Target, Activator of Hsp90 ATPase homologue 1/2-like C-terminal domain-containing protein: MDRITVKTSVQADINTVWNYWTKPEHITNWNFATDEWCCPRAENNLQPNKKFSWRMEAKDGSMGFDFEGTYDKIVEKELISYKMSDGRKVDIEFTQNGNEIQVSETFDAEGKNTDEQQRAGWQAILENFKKYVESE

Starting nanobody, numbered sequentially: DVQLVESGGGLVQAGGSLRLSCAASGFTFGSDLEYWGRQAPGKGREWVSGILLIYAITAYASSVKGRFTISRDNAKNTLYLQMNNLKPEDTALYYCARKVRRDGTTTTYWGQGTQVTVSS

Here is the predicted structure of the unmutated complex.
């Protein structure tokens, strides 16, 4: 199973990065790749064996999708591991690097799209997270 | 010369199955959004099932969840909709569509559709 890693560095403290990543009121502001999509709601029960469900909708009303998963392991301000609804595993690591926090996502590749397409999509949302945190 | 051509429709008895195909030409699947919709007589278009490129998420309308399965065969450049346990209310013109973002503008491309008629 191929795994793909995307990462970004956020100029904020770990408490801010963690809260913005994990709190529904923040997730709704960054969990989309382009300005044609939005995340109108998020449910996030951040505990092992508990679920999340983040709604993604096209702004033109044409279609919506639920991004869902079940948490495996959570180490506060260090690691979030979960499985997507289709069983793909995702590990998110938060690492202090000076005055920045490196956020690294490693996920199982899927067979529908090229690795380059997958990397670009995950990276775009991660960059949107960075922009949101740093604009506050 | 971007085209989407649906096939596989027809007349089927309730409880039966059909597999719809949507062959793409002039492009390769992998667009931001690829989906099946349907339009029943006298009604507006409704979405049925789709594949979102981001996270590779699939979704189904509640009325078809558990009965229909969307899939894609990259080698054949074809999108499929497997329809099981068909009901008379599934009778509609079924079409495939894709959304493509170009120069900040999103364009939706549609096929002409394939008719599915489910008799009781």
């Amino acid at each position: 199973m191929d795994r793909i890693t995307v990462k970004t560095s956020v100029q904020a403290d770990i408490n801010t990065v963690w809260n913005y990543w994990t709190k529904p009121e923040h997730i709704t502001n960054w969990n989309f790749a382009t300005d044609e999509w939005c995340c109108p709601r998020a449910e996030n029960n951040l505990q092992p064996n508990k679920k999340f469900s983040w709604r993604m909708e096209a702004k033109d009303g044409s279609m919506g999708f639920d991004f869902e998963g079940t948490y495996d392991k959570i180490v506060e301000k260090e690691l979030i591991s979960y499985k997507m609804s289709d069983g793909r595993k995702v590990d998110i690591e938060f690492t202090q690097n000076g005055n920045e926090i490196q956020v690294s996502e490693t996920f199982d590749a899927e067979g529908k799209n090229t690795d380059e397409q997958q990397r670009a999509g995950w990276q775009a949302i991660l960059e949107n997270f960075k922009k949101y945190v740093e604009s506050e | 010369d971007v085209q989407l051509v649906e096939s596989g429709g027809g007349l089927v008895q309730a409880g039966g199955s059909l597999r719809l195909s949507c062959a793409a030409s002039g492009f390769t699947f992998g667009s931001d959004l690829e989906y099946w919709g349907r339009q029943a007589p006298g009604k507006g278009r409704e979405w049925v099932s789709g594949i979102l490129l981001i996270y590779a998420i699939t979704a189904y309308a509640s009325s078809v969840k558990g009965r229909f399965t969307i899939s894609r065969d990259n080698a054949k450049n074809t999108l499929y909709l497997q329809m099981n346990n068909l009901k008379p209310e599934d009778t509609a013109l079924y079409y495939c569509a894709r959304k493509v973002r170009r120069d900040g503008t999103t364009t939706t491309y549609w096929g002409q559709g394939t008719q599915v008629t489910v008799s009781s």

All structures and binding effects here are computed rather than measured, and may be mistaken.

## Variant 1

Problem: Is predicted binding preserved, improved, or reduced following Y55→L and A56→G in the binder's CDR2?

Solution: Greatly improved. Leucine keeps tyrosine's hydrophobic contacts with target M56, W122 and I125 and its backbone hydrogen bond to R88, giving up F67 and M84. Position 56 trades contact with target E110 for backbone hydrogen bonds to R88 and K112. Smaller residues may let the loop settle more closely, though neither change is tested alone. Both enter the baseline.

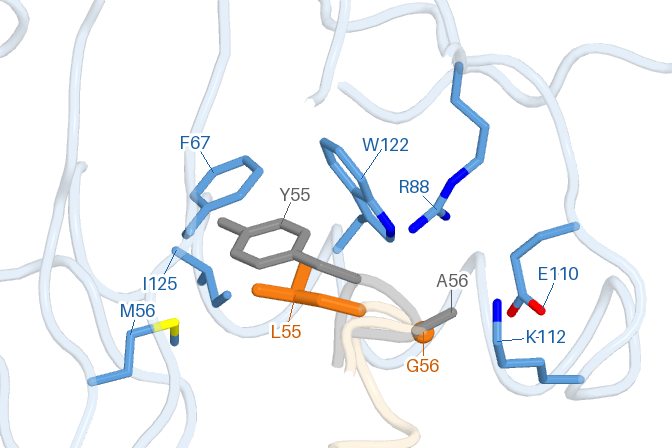
Y55→L and A56→G, old side chains gray and new orange, with target M56, R88, K112, W122 and I125 in blue. Each close-up shows one of several predicted models, with close polar atoms joined by dashes; the text follows the consensus of the predictions, so the two can differ.

## Variant 2

Problem: Is G50→Y in CDR2 with K99→Y in CDR3 a gain or a loss for binding?

Solution: Seemingly a large loss, as modelled. Y50 builds on glycine's faint contact with target F65 and hydrogen-bonds to D66's backbone. Y99 reaches target T34 and W37 but forfeits lysine's salt bridge to D60. The binder shifts, perhaps to accommodate the rings.

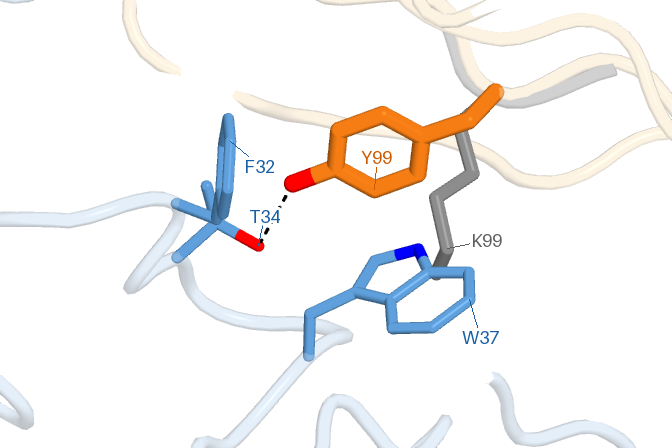
K99→Y near target F32, T34 and W37, with the old binder laid onto the new pose.

## Variant 3

Problem: Does A59→F in CDR2 with T106→H in CDR3 outperform the baseline?

Solution: No, it is predicted to underperform badly. In the baseline, A59 touches target F65 and T106 hydrogen-bonds to target E36. Larger rings may not fit there, but the variant cannot be placed reliably, so its contacts are unknown.

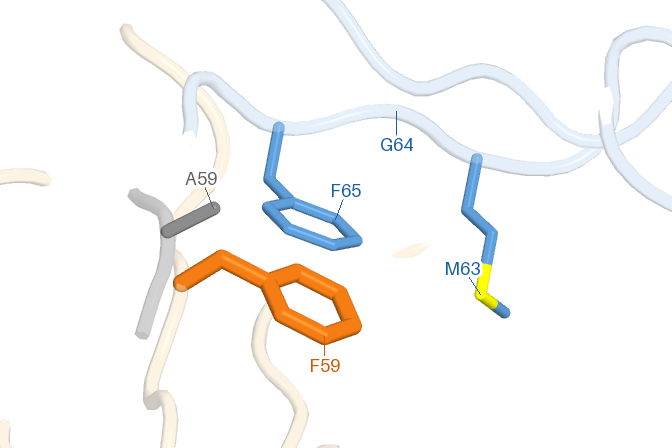
A59→F beside target M63, G64 and F65.

## Variant 4

Problem: Are Y35→F in CDR1 and L52→I in CDR2 likely to make the binder stickier?

Solution: No, it is predicted to be far less sticky. Baseline Y35 rests against target M63, and L52 against target W37, M56 and F65. Removing a hydroxyl and moving a branch look conservative, yet no dependable binding arrangement emerges to explain the loss.

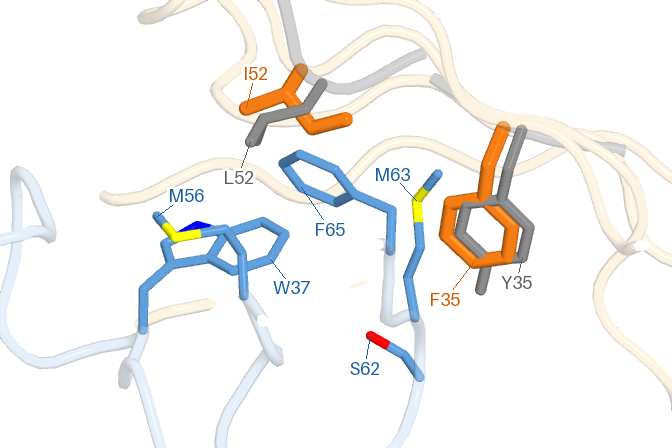
L52→I and Y35→F among target W37, M56, M63 and F65.

## Variant 5

Problem: Where do L53→S and L55→Y in CDR2 belong: stronger binder, weaker binder, or no change?

Solution: Much weaker binder, by prediction. Serine loses leucine's contact with target K112 and its backbone hydrogen bond to N113. Y55 keeps leucine's partners and adds target F67 and a hydrogen bond to N31, which apparently do not compensate.

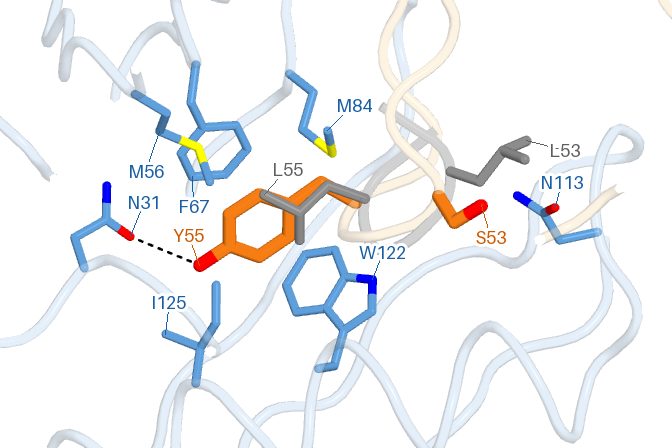
L55→Y and L53→S with target N31, F67, N113 and W122.

## Variant 6

Problem: Would L33→V in CDR1 with L53→W in CDR2 be a step backward?

Solution: Yes, predicted binding worsens. V33 still meets target W37, M63 and F65, while W53 leaves target K112 to lie against N113 and Q117. Binder L52 loses target M56, and binder D32 approaches target E36, where like charges may repel.

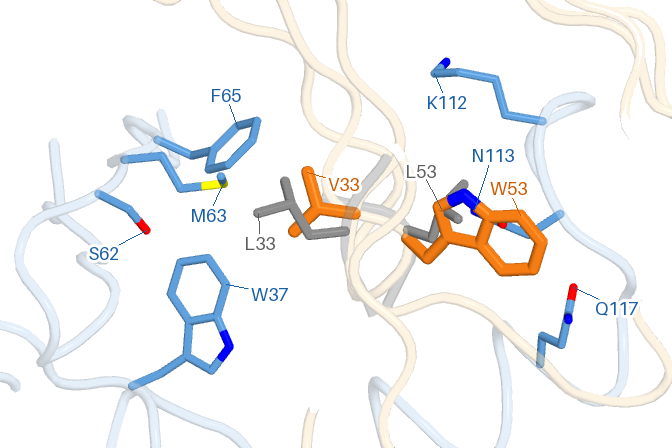
L33→V and L53→W with target W37, F65, K112, N113 and Q117.

## Variant 7

Problem: Is predicted binding preserved, improved, or reduced following L52→G and L55→Y in CDR2?

Solution: Sharply reduced. Glycine abandons leucine's contacts with target W37, M56 and F65, and binder L33 also loses W37 and F65. Y55 gains target N31 and F67 but drops M56. Uncovering this hydrophobic patch is a plausible cause.

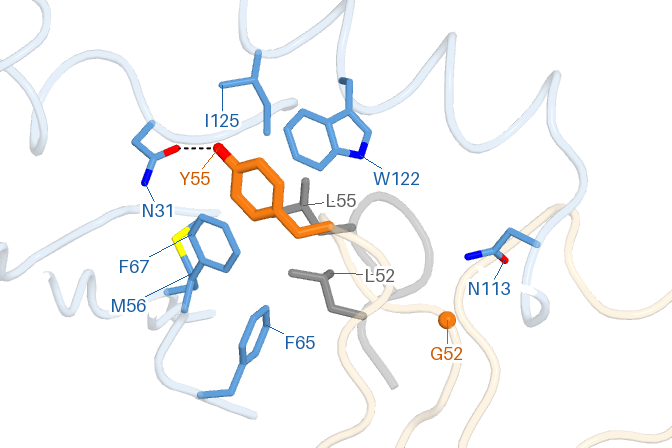
L55→Y and L52→G with target N31, M56, F65 and F67.

## Variant 8

Problem: Would you call I54→K with T58→F in CDR2 a gain or a loss?

Solution: Seemingly a heavy loss in computed binding. Baseline I54 sits against target A33 and G121, while T58 only grazes target F65 and K112. Added positive charge or bulk could interfere, but without a trustworthy model of the complex the cause stays open.

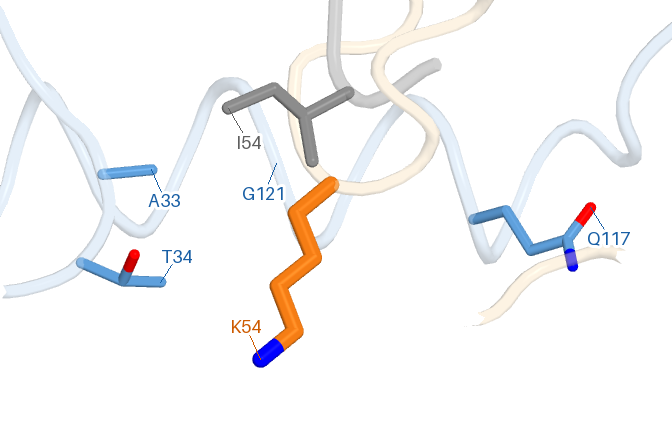
I54→K near target A33, T34, Q117 and G121.

## Variant 9

Problem: Does L55→Y in CDR2 with R101→Y in CDR3 outperform the baseline?

Solution: No, it is expected to underperform. Y101 touches target T34 and E36 but cannot replace arginine's salt bridges to D35 and E36. Y55 again exchanges target M56 for N31 and F67. Lost charge pairing and altered CDR2 packing could both contribute.

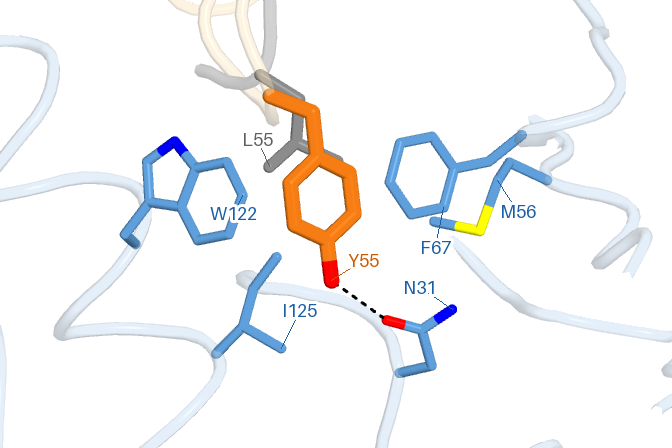
L55→Y among target N31, M56, F67, W122 and I125.

## Variant 10

Problem: Are L52→W and A59→Y in CDR2 likely to make the binder stickier?

Solution: No, likely much less sticky, as modelled. W52 retains leucine's partners, target W37, M56 and F65, and Y59 adds target M63 to F65. However, binder L33 loses target F65 and binder L55 loses target M56, suggesting that the rings displace their neighbours.

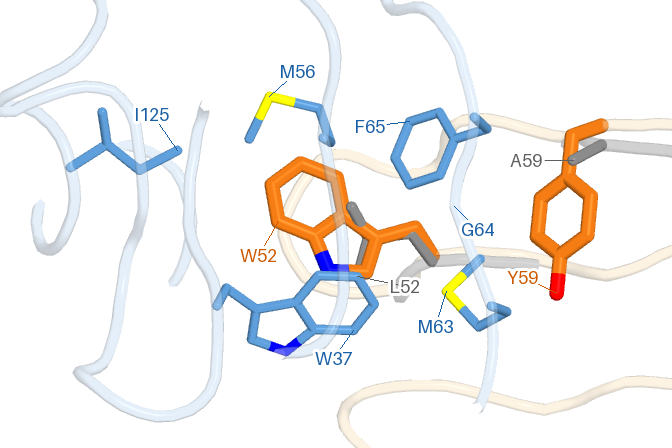
L52→W and A59→Y against target W37, M56, M63 and F65.

## Variant 11

Problem: Which bin fits I51→F with L52→V in CDR2: stronger binder, weaker binder, or no change?

Solution: A far weaker predicted binder. F51 keeps contact with target K112, but the shorter V52 meets target M63 instead of M56. The binder repositions, and its L33 leaves target W37 and F65. Hydrophobic character alone seems insufficient without a matching shape.

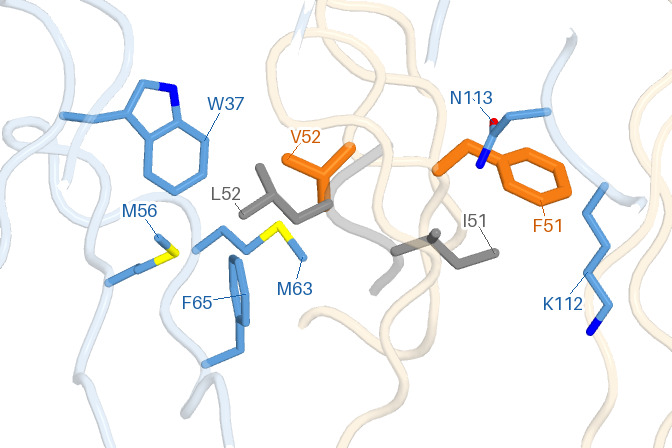
L52→V and I51→F with target W37, M56, M63, F65 and K112.

## Variant 12

Problem: Would Y35→F in CDR1 with R101→L in CDR3 be a step backward?

Solution: Yes, predicted binding worsens greatly. Phenylalanine removes the hydroxyl from a ring that meets target M63, and leucine cannot form arginine's salt bridges to target D35 and E36. Either could matter, but the variant's placement is too uncertain to read its contacts.

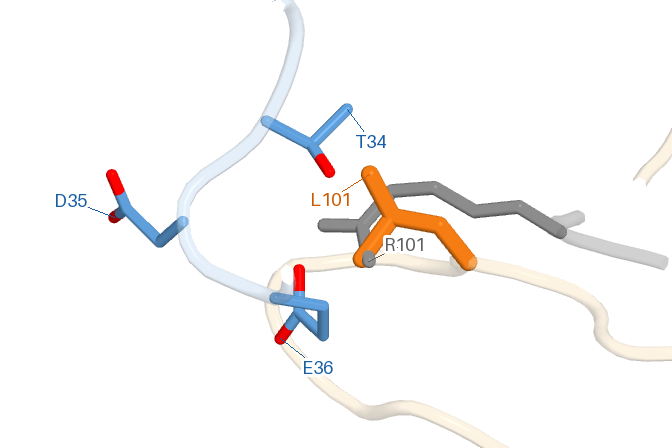
R101→L beside target T34, D35 and E36.

## Variant 13

Problem: Is computed binding preserved, improved, or reduced following L55→M in CDR2 and R101→Y in CDR3?

Solution: Strongly reduced. A more flexible chain replaces the leucine beside target M56, W122 and I125, and the positive charge facing target D35 and E36 disappears. No reliable complex is available to show what takes their place.

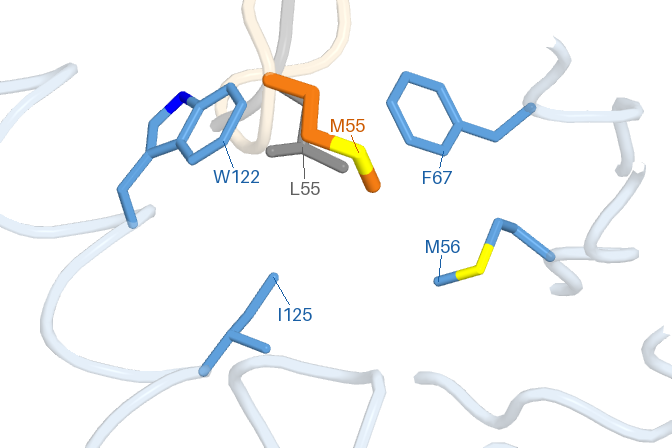
L55→M near target M56, F67, W122 and I125.

## Variant 14

Problem: Is L55→M a gain or a loss when paired with R101→Q instead?

Solution: Seemingly a large predicted loss against the baseline. M55 keeps leucine's contacts and adds target F67. Neutral Q101 hydrogen-bonds to target T34 but loses the salt bridges to D35 and E36. The missing charge is a reasonable suspect, though methionine may share the blame.

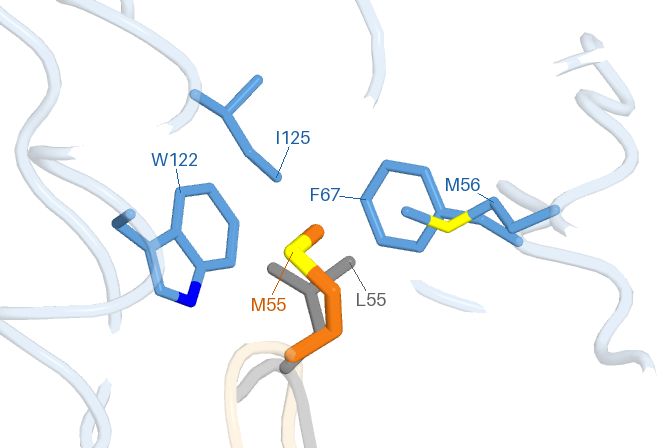
L55→M with target M56, F67, W122 and I125.

## Variant 15

Problem: Does L53→Y in CDR2 with R101→E in CDR3 outperform the baseline?

Solution: No, it is modelled to underperform by a wide margin. E101 replaces arginine's salt bridges with a negative charge near target E36, probably turning attraction into repulsion. Y53 touches target N113 but loses the backbone hydrogen bond to it, along with the K112 contact.

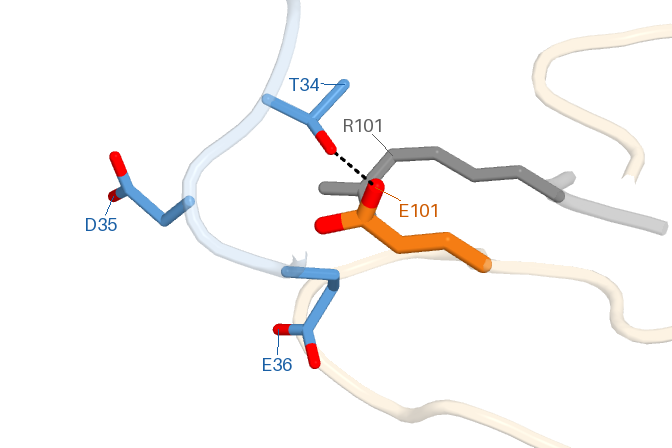
R101→E beside target T34, D35 and E36.

## Variant 16

Problem: Are I57→M in CDR2 and T106→D in CDR3 likely to make the binder stickier?

Solution: No, it is expected to be far less sticky. Like isoleucine, M57 lies against target F65 and F67. D106 loses threonine's hydrogen bond to target E36 and brings a like charge close, a likely penalty. Binder Y35 and L52 also lose target M63 and M56, respectively.

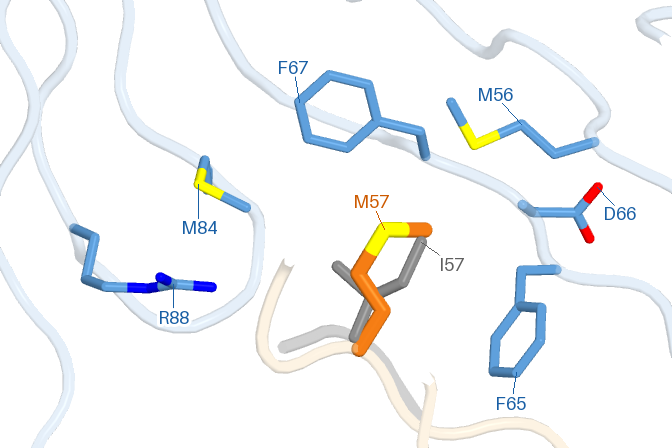
I57→M near target F65, F67, M84 and R88.

## Variant 17

Problem: How would you sort G56→R with T58→V in CDR2: stronger binder, weaker binder, or no change?

Solution: Much weaker binder, as computed. Baseline G56 hydrogen-bonds through its backbone to target R88 and K112, whereas T58 hardly reaches the target. Arginine may obstruct that close backbone approach, although no credible bound structure confirms this.

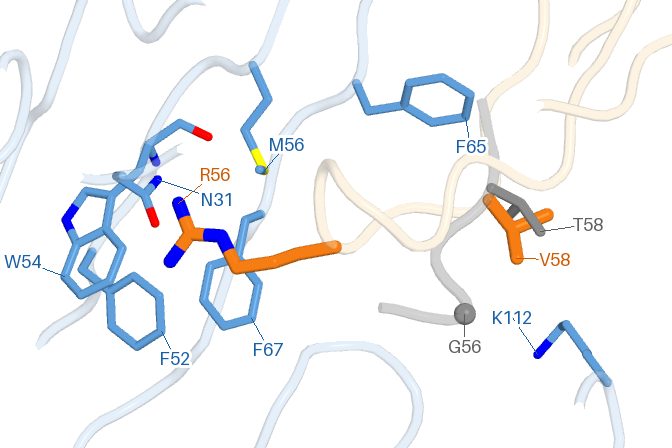
G56→R and T58→V near target M56, F65, F67 and K112, with the variant laid onto the earlier design's pose.

## Variant 18

Problem: Would D32→Y in CDR1 with I54→E in CDR2 be a step backward?

Solution: No, a predicted step forward. Where D32 has no steady partner, Y32 rests against target W37 and hydrogen-bonds to it. E54 keeps isoleucine's contact with target G121 but loses A33, and binder R101 gains a hydrogen bond to target T34. Swapping an acid for an aromatic ring near the target's acidic loop may explain the gain, but the changes are not tested separately. Both are kept.

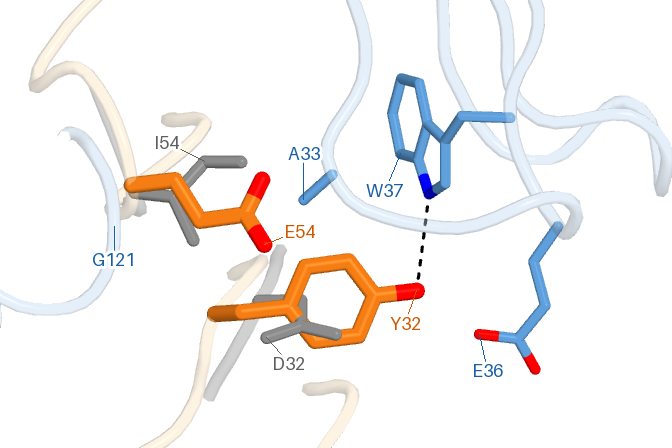
I54→E and D32→Y with target A33, E36, W37 and G121.

## The resulting design

The best design carries D32→Y, I54→E, Y55→L and A56→G, and is predicted to bind far better than the starting nanobody.

Final sequence: DVQLVESGGGLVQAGGSLRLSCAASGFTFGSYLEYWGRQAPGKGREWVSGILLELGITAYASSVKGRFTISRDNAKNTLYLQMNNLKPEDTALYYCARKVRRDGTTTTYWGQGTQVTVSS

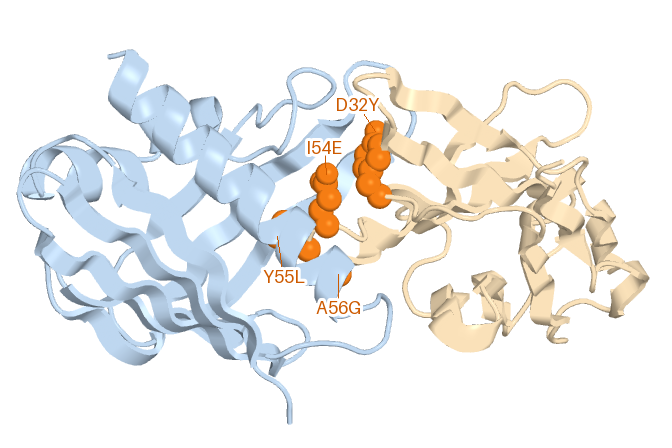
The final complex, target pale blue and binder pale orange, with side chains that differ from the start as orange spheres.

## What does this target want from a binder?

The predictions favor a hydrophobic centre of moderately sized side chains. Binder L33 and L52 cover target W37 and F65, binder I57 and A59 also meet F65, and binder L55 reaches target M56, F67, W122 and I125. Glycine is favored at binder position 56, whose backbone joins that of L55 in hydrogen-bonding to target R88.

Around this centre, they favor partners for the target's acids: binder K99 for target D60, and binder R101 and the neutral, polar T106 for target E36. Aromatic binder residues fill out the surface, Y32 at target W37 and Y35 and framework W47 at target M63, while binder I51 and L53 lie against target K112.

Because every change comes paired, the cautions are inferences. The predictions argue against removing the positive charges at binder positions 99 and 101, placing acids near target E36, reshaping binder L52, replacing binder L53 or L55, and adding bulk at binder positions 50, 56 or 59.